# Antibody variants against the B5 domain of phenylalanine–tRNA ligase

The target was the B5 domain of the *Helicobacter hepaticus* phenylalanine–tRNA ligase beta subunit.

Target sequence: IDEITIKTTFKAINQIIGIELDKEEIATILKRLNFKLDATCDENFFMVTVPNYRHDIQSIQDVAEEVLRIYGIDNVSS

Starting Fv, with heavy (HC) and light (LC) chains each numbered sequentially: VH: QVQLVQSGAEVKKPGASVKVSCKAFGYNFTIAFIHWVRQAPGQGLEWVGWIDIRAGETNYAQKFQGRVTMTRDTSISTAYMELSRLRSDDTAVYYCARENFFENAFDIWGQGTMVTVSS VL: DIQMTQSPSSVSASVGDRVTIACRASESIGNRLNWYQQRPGKAPQLLIYAASRLQSGVPSRFSGSGSGTDFTLTINSLQPEDFATYYCQQLHDIPATFGGGTKLEIK

Modelled complex:
Amino acid sequence: IDEITIKTTFKAINQIIGIELDKEEIATILKRLNFKLDATCDENFFMVTVPNYRHDIQSIQDVAEEVLRIYGIDNVSS
Amino acid sequence: QVQLVQSGAEVKKPGASVKVSCKAFGYNFTIAFIHWVRQAPGQGLEWVGWIDIRAGETNYAQKFQGRVTMTRDTSISTAYMELSRLRSDDTAVYYCARENFFENAFDIWGQGTMVTVSS
Amino acid sequence: DIQMTQSPSSVSASVGDRVTIACRASESIGNRLNWYQQRPGKAPQLLIYAASRLQSGVPSRFSGSGSGTDFTLTINSLQPEDFATYYCQQLHDIPATFGGGTKLEIK
């Protein structure tokens, strides 16, 4: 099985991308990209399971860059 | 009080289209997915698709691809599902539901909209 | 698509009984299994999420267990208001899929 799971926080993602997104906005972006999300006992932490076809996503840095990429696309005026 | 309120029952003829609305109250509408699920009389639940309210992006069950369109109007916190080329086997109650991303579940459901398709 | 097989399709029981409903997924879904209650003429309501976690406001006589492919909903000390149809549902992958339902009838 090639799926990997990354434990992270919303704060860590926001620190990497340099903007303050709500946890629901981050979650919406990741769900749209077929990442699987699971809560933990500490509501600040969550688990991100990477789709097995995304070999380029290996770390929290990679996850955060995907959030930033999609956020940028969503907010670009045409 | 978080709730989803749907439009009223519809009666349609085969070949027509129907557009069902789902108005959200009590939460930030723009940062959620809304799912649509239908239930034919006496039958189980069948997923139709979802819409990402912020982005407007959609994902439809293959069965409905080409006949369903999901949209939203964020200014009035309302999601829509339109189903075209109606057939008698589209007769069902259509529900909208909000996904809770961390429960991976539909935690709030609309009351349902009965769509009847008859000759 | 992940198929959800639910059994039994119906069950008849008395107030105070313990009822167990089974749900099987065609492939592993981890703990991303939900249970909904649907009373006649009403929308479904979430009872259990993440296989075993009770939704707020759900009586403690409801419990869920299982992981992977095999899941169970248990109702202890059945009450008259528990007359309903129960659905399992996975949201591990899209399309979301539901079990066929279990109609619980009170003797």
């Amino acid at each position: 099985i090639d799926e990997i799971t990354i434990k992270t926080t919303f704060k860590a993602i926001n620190q990497i991308i340099g903007i303050e997104l709500d946890k629901e906005e981050i979650a919406t972006i990741l769900k749209r990209l077929n990442f699987k999300l699971d809560a933990t006992c500490d509501e600040n932490f969550f688990m991100v399971t990477v789709p097995n076809y995304r070999h380029d996503i290996q770390s929290i840095q990679d996850v955060a860059e995907e959030v930033l990429r999609i956020y940028g696309i969503d907010n670009v005026s045409s | 009080q978080v709730q989803l309120v749907q439009s009223g029952a519809e009666v349609k003829k085969p070949g027509a289209s129907v557009k069902v609305s789902c108005k959200a109250f009590g939460y930030n509408f723009t940062i959620a997915f809304i799912h649509w699920v239908r239930q034919a009389p006496g039958q189980g639940l069948e997923w139709v698709g979802w819409i990402d309210i912020r982005a407007g992006e959609t994902n439809y069950a293959q069965k409905f691809q080409g006949r369903v369109t999901m949209t939203r109007d964020t200014s009035i916190s309302t999601a829509y599902m339109e189903l075209s080329r109606l057939r008698s086997d589209d007769t069902a109650v259509y529900y909208c539901a909000r996904e809770n991303f961390f429960e991976n579940a539909f935690d709030i459901w609309g009351q349902g909209t009965m769509v009847t398709v008859s000759s | 698509d992940i198929q959800m097989t639910q059994s039994p399709s119906s069950v008849s029981a008395s107030v105070g009984d313990r009822v167990t409903i089974a749900c099987r997924a065609s492939e592993s879904i981890g703990n991303r299994l939900n249970w909904y209650q649907q009373r006649p003429g009403k929308a479904p309501q979430l009872l259990i999420y993440a296989a075993s976690r009770l939704q707020s406001g759900v009586p403690s006589r409801f419990s869920g267990s299982g992981s992977g492919t095999d899941f169970t909903l248990t109702i202890n000390s059945l009450q008259p208001e528990d007359f309903a149809t129960y659905y399992c549902q996975q949201l591990h992958d899209i399309p979301a899929t539901f079990g066929g339902g279990t109609k619980l009838e009170i003797k």

All structures and outcomes here were computed predictions, not assay measurements.

## The HC loops around target Arg32

The first design carried HC F33D, in CDR-H1, where the phenylalanine lay against Lys31 and Arg32 of a target helix. The mutation was expected to hurt, so the start remained the reference, the best design so far. No reliable binding pose emerged. A ring covering the aliphatic stems of these basic residues probably suited them better than a short acid.

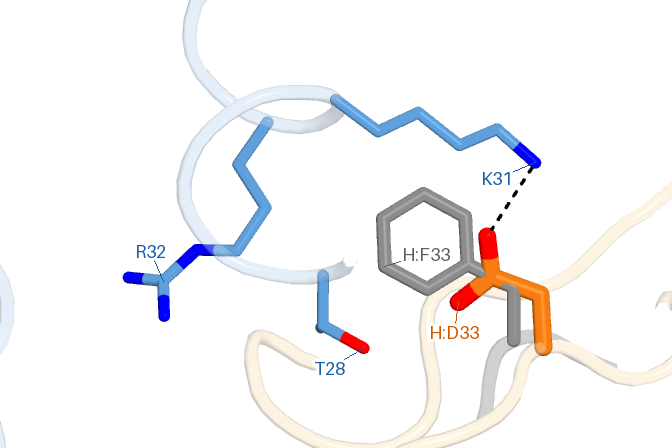
HC F33D beside target Thr28, Lys31 and Arg32, with the old side chain gray, the new one orange and target residues blue. The close-ups each come from a single predicted structure, whose polar contacts are dashed; the text follows the consensus of the predictions, so the two can differ.

HC A32G/E57Y changed an alanine that grazed target Thr28 and a CDR-H2 glutamate resting on target Arg32. The pair was expected to help and became the reference. HC Gly32 stayed marginal, while HC Tyr57 kept the arginine contact. An aromatic face is a plausible partner for a guanidinium group, although neither mutation was tested alone.

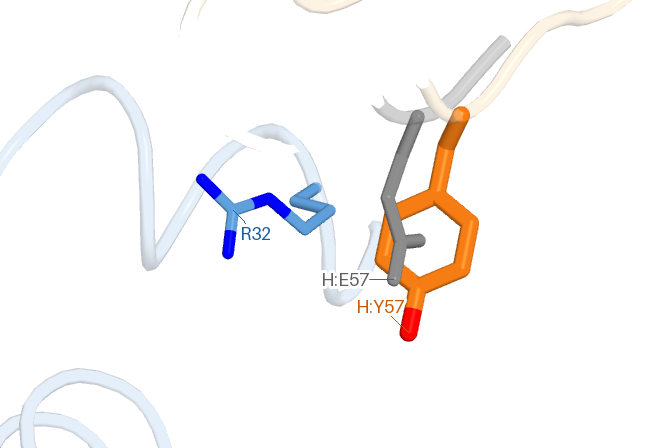
HC E57Y with target Arg32.

## The target helix and neighboring strand

In HC I31L/LC R32D, the original isoleucine sat against target Glu24 and Glu25, while the CDR-L1 arginine lay along the strand's Lys36 and paired with its Asp38. This design was expected to hurt badly, and it could not be placed confidently. An acid facing target Asp38 would likely be repelled, though the leucine may have contributed too.

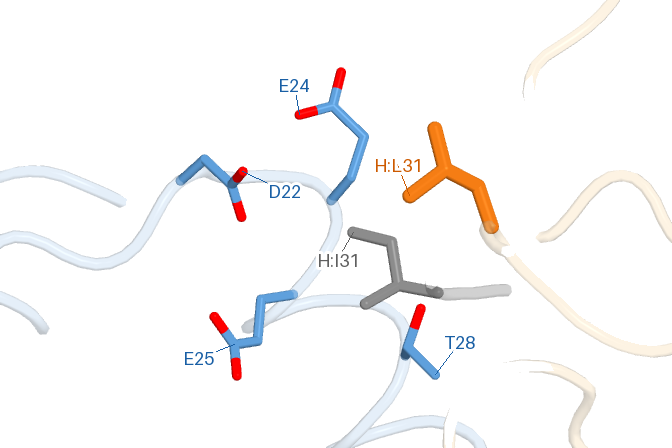
HC I31L among target Asp22, Glu24, Glu25 and Thr28.

HC F101V shortened a CDR-H3 side chain that covered target Ala27, Thr28 and Lys31. It was expected to help and was carried forward. Valine still met Ala27 and Lys31, with a backbone hydrogen bond to the latter. Its neighbor HC Phe102 traded target Leu37 and Phe46 for Lys23 and Glu24, and HC Asn104 lost a hydrogen bond to target Asp38. The smaller residue may have let the loop settle better against the helix.

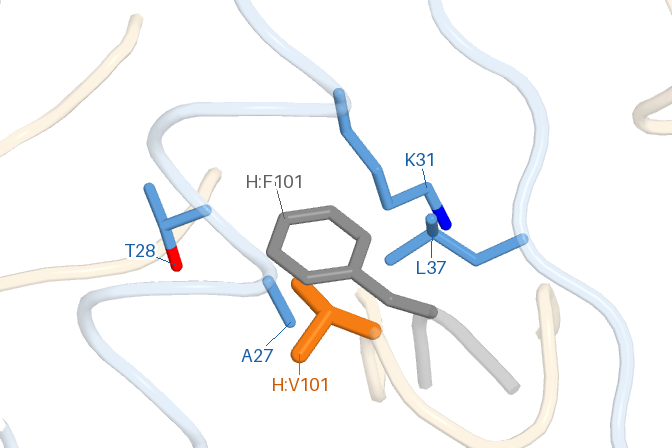
HC F101V near target Ala27, Thr28, Lys31 and Leu37.

Next came HC G32N/D52Y, replacing the glycine beside target Thr28 and the CDR-H2 aspartate that formed a salt bridge with target Arg32. Together they were expected to hurt severely, and the model found no convincing pose. Tyrosine cannot supply that charge pair, and either larger side chain could have crowded the site.

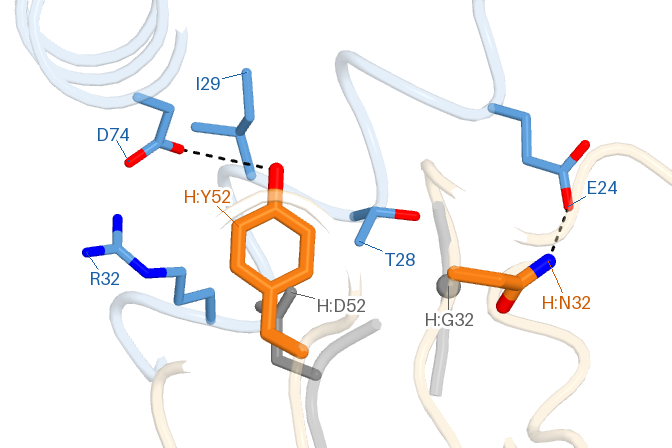
HC G32N/D52Y with target Glu24, Thr28, Ile29, Arg32 and Asp74.

HC V101F/LC H92Q altered the valine on target Ala27 and Lys31 and a CDR-L3 histidine leaning on target Lys36. The combination was expected to hurt greatly. The restored ring spanned target Glu24, Ala27, Thr28 and Lys31, but HC Phe33 and Asp52 lost packing against the helix, and the glutamine hardly reached Lys36. Bulk at HC 101 may have displaced its neighbors, although the glutamine's share was unresolved.

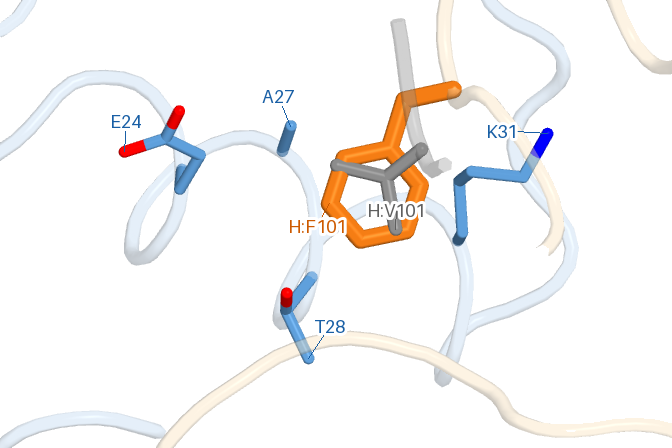
HC V101F alongside target Glu24, Ala27, Thr28 and Lys31.

HC N104F/LC R32Y introduced two aromatics. The CDR-H3 asparagine had hydrogen-bonded to target Lys31 and the Leu37 backbone, linking helix and strand, and the arginine had engaged target Lys36 and Asp38. The design was expected to hurt substantially. With no dependable pose to inspect, the loss of those polar contacts was only a likely explanation.

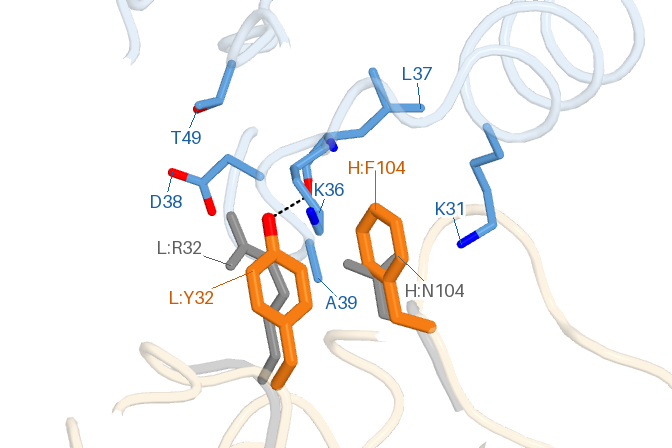
HC N104F/LC R32Y with target Lys31, Lys36, Leu37 and Asp38.

HC I31Q put an amide where isoleucine contacted target Glu24 and Glu25. This mutation was expected to hurt. Glutamine kept both contacts and added a hydrogen bond to target Asp22, so the contacts did not explain the result. Ordering and desolvating a flexible polar side chain may have cost more than the bond returned.

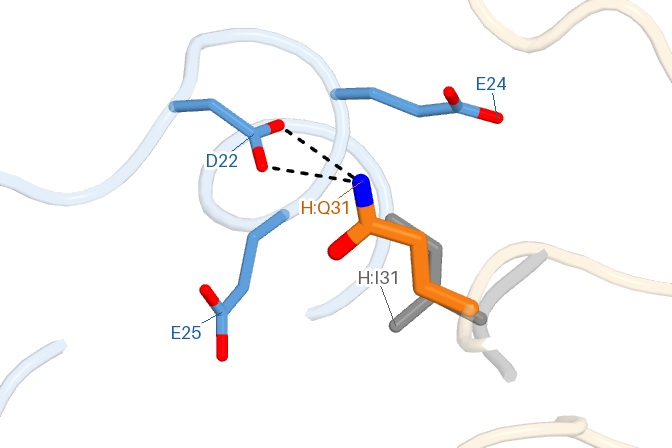
HC I31Q beside target Asp22, Glu24 and Glu25.

HC F33E/LC H92D placed acids opposite basic residues: the phenylalanine had covered target Thr28, Lys31 and Arg32, and the histidine target Lys36. These mutations were expected to hurt badly, and the binding mode became uncertain. As with HC F33D, opposite charge seemed a poor substitute for the ring, though the LC mutation could also have mattered.

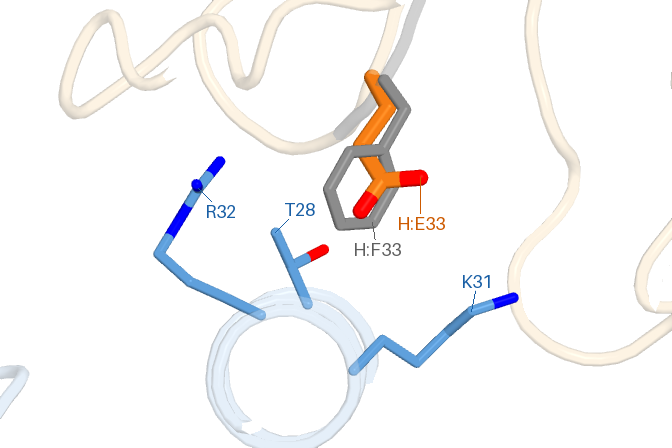
HC F33E facing target Thr28, Lys31 and Arg32.

HC F33D/F102W replaced that same ring and enlarged the CDR-H3 phenylalanine lying against target Phe10, Lys23, Glu24 and Ala27. The pair was expected to hurt severely and gave no trustworthy complex. HC F33D had already been unfavorable alone, in an earlier reference, so the effect of tryptophan remained unclear.

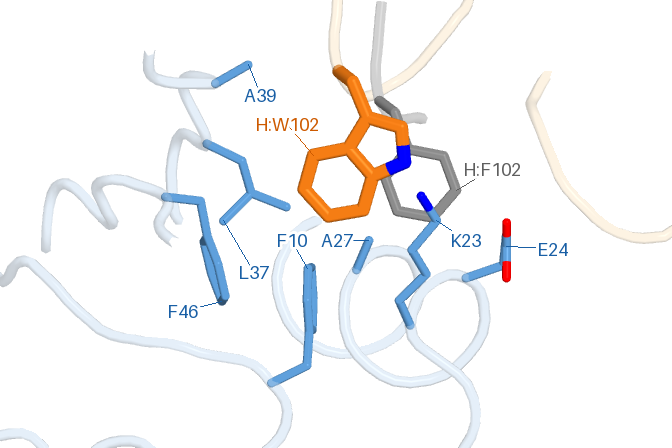
HC F102W with surrounding target residues, including Phe10, Lys23, Glu24 and Ala27.

HC I31N/LC R32N put asparagine in place of both the isoleucine on target Glu24 and Glu25 and the arginine paired with target Asp38. This was expected to hurt considerably. HC Asn31 still met both glutamates, LC Asn32 hydrogen-bonded to the target Ala39 backbone, and HC Gly32 and Val101 gained helix contacts. Those additions apparently did not repay the lost salt bridge, the lost hydrophobic surface, or both.

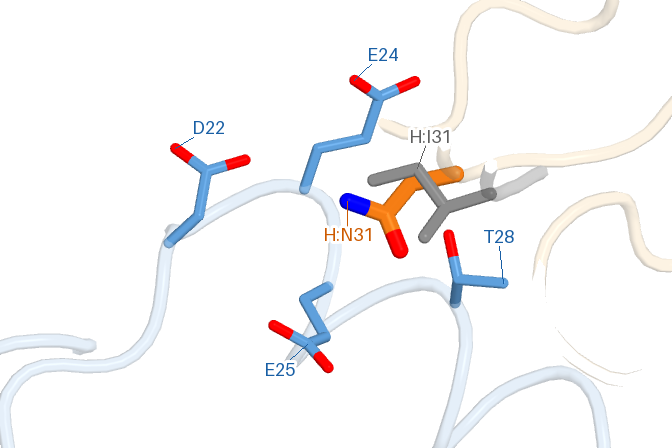
HC I31N near target Asp22, Glu24, Glu25 and Thr28.

HC G32Q/V101Y enlarged the glycine near target Thr28 and the valine on target Ala27 and Lys31. The design was expected to hurt greatly. Glutamine only brushed Thr28, while tyrosine kept the valine's contacts and reached target Glu24. HC Phe102 left target Lys23 and Glu24 for Leu37, partly undoing the shift seen with valine. That again suggested a size limit at HC 101, without excluding a cost from glutamine.

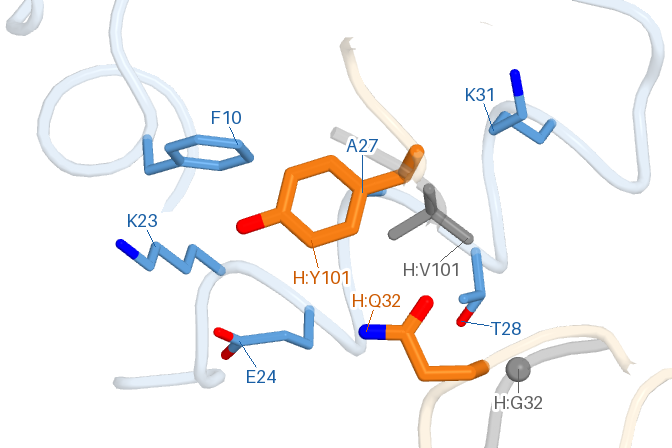
HC G32Q/V101Y with target Glu24, Ala27, Thr28 and Lys31.

## Around target Lys36 and Lys31

LC H92S/D93N changed two CDR-L3 partners of target Lys36, the histidine resting against it and the aspartate forming a salt bridge. The pair was expected to help, and it became the reference. Both new residues only skimmed the lysine, which now lay close to the like charge of LC Arg32. These contacts did not account for the gain, though an exposed salt bridge can be worth little.

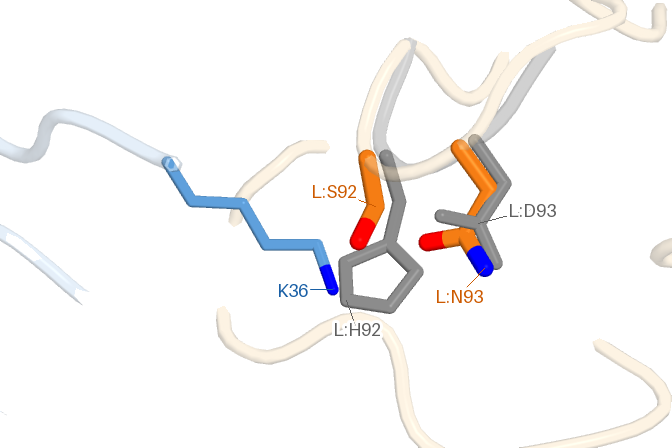
LC H92S/D93N beside target Lys36.

HC V101R/LC N31K added positive charges in place of the valine on target Ala27 and Lys31 and an asparagine at the fringe of target Asp38. It was expected to hurt badly. The arginine formed a salt bridge with target Glu24 and a hydrogen bond to Thr28, while the lysine found no stable partner. HC Phe33 and Asp52 lost packing against target Arg32, so a large residue at HC 101 may again have disturbed its neighbors.

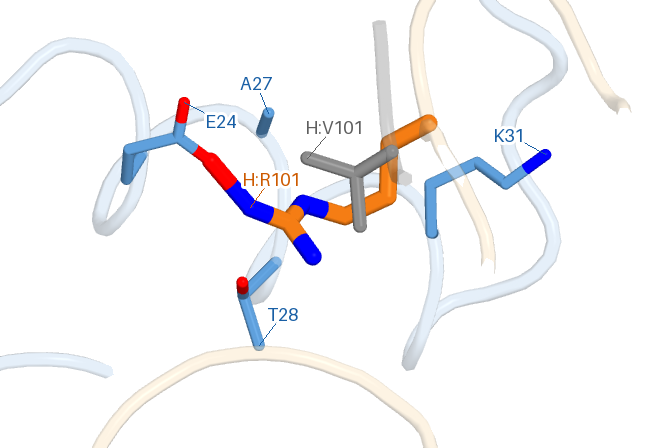
HC V101R among target Glu24, Ala27, Thr28 and Lys31.

HC N104L replaced the amide bonded to target Lys31 and the Leu37 backbone with a hydrocarbon of similar size. This single mutation was expected to hurt severely. Leucine made only glancing contact with target Leu37 and Ala39, and HC Phe33 and Val101 each lost some helix packing. The asparagine's hydrogen bonds probably helped hold the loop in position.

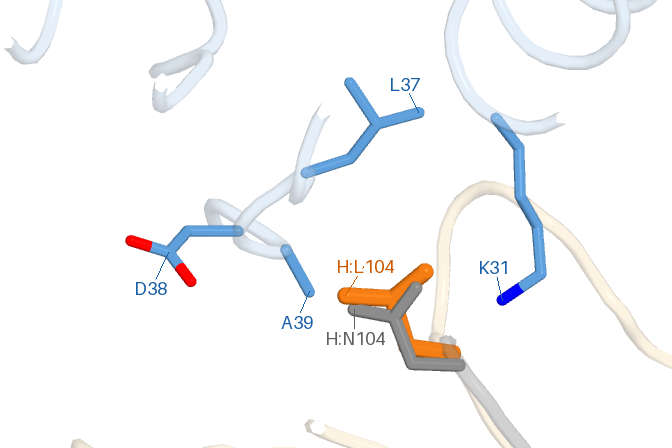
HC N104L with target Lys31, Leu37, Asp38 and Ala39.

HC F33Y/LC R32Y added a hydroxyl to the ring over target Thr28, Lys31 and Arg32 and replaced the arginine paired with target Asp38. The design was expected to hurt. HC Tyr33 kept its packing and hydrogen-bonded to the helix backbone, while LC Tyr32 lay on target Lys36 and bonded to the Leu37 backbone. Losing the salt bridge or burying a hydroxyl may have outweighed these bonds.

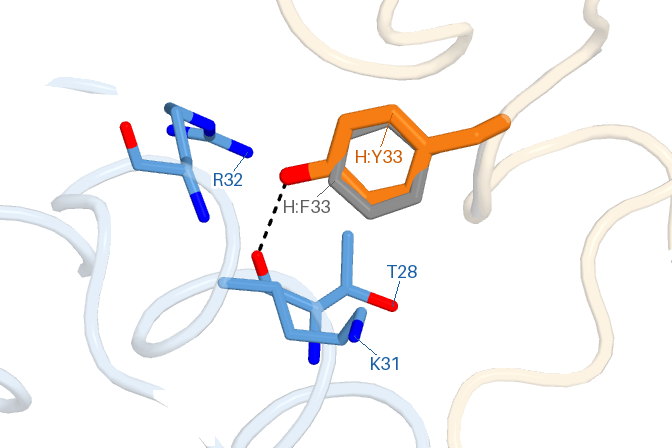
HC F33Y against target Thr28, Lys31 and Arg32.

## The whole interface

The best design combined HC A32G/E57Y/F101V with LC H92S/D93N and was predicted to be far better than the start.

Its sequence: VH: QVQLVQSGAEVKKPGASVKVSCKAFGYNFTIGFIHWVRQAPGQGLEWVGWIDIRAGYTNYAQKFQGRVTMTRDTSISTAYMELSRLRSDDTAVYYCARENVFENAFDIWGQGTMVTVSS VL: DIQMTQSPSSVSASVGDRVTIACRASESIGNRLNWYQQRPGKAPQLLIYAASRLQSGVPSRFSGSGSGTDFTLTINSLQPEDFATYYCQQLSNIPATFGGGTKLEIK

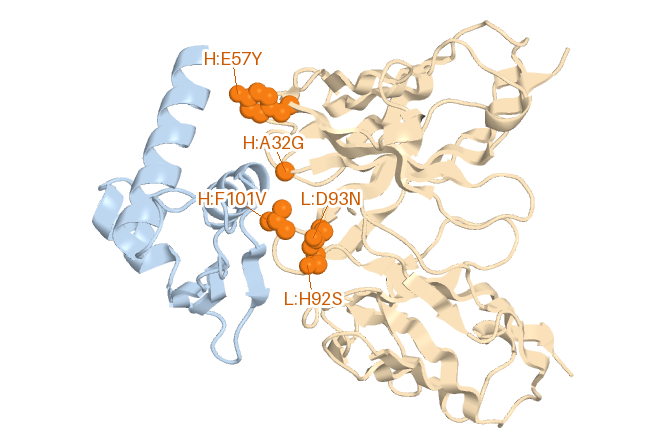
The final complex, with the target pale blue, the binder pale orange and side chains that differ from the start as orange spheres.

The predictions favored a binder that surrounded target Lys31 and Arg32 with both packing and charge: aromatics at HC 33 and 57, and acids at HC 52 and 99. They also favored HC Asn104 to link helix and strand, and a compact valine at HC 101 beside HC Phe102. On the target's acidic residues, the best design kept HC Ile31 against Glu24 and Glu25, HC Arg54 paired with Glu25, and LC Arg32 paired with Asp38. Small neutral polar residues were preferred, as a pair, at LC 92 and 93.

Single mutations argued against aspartate at HC 33, glutamine at HC 31, phenylalanine at HC 101 and leucine at HC 104. Paired mutations, less decisively, argued against other large residues at HC 101 and against replacing HC Asp52 or LC Arg32.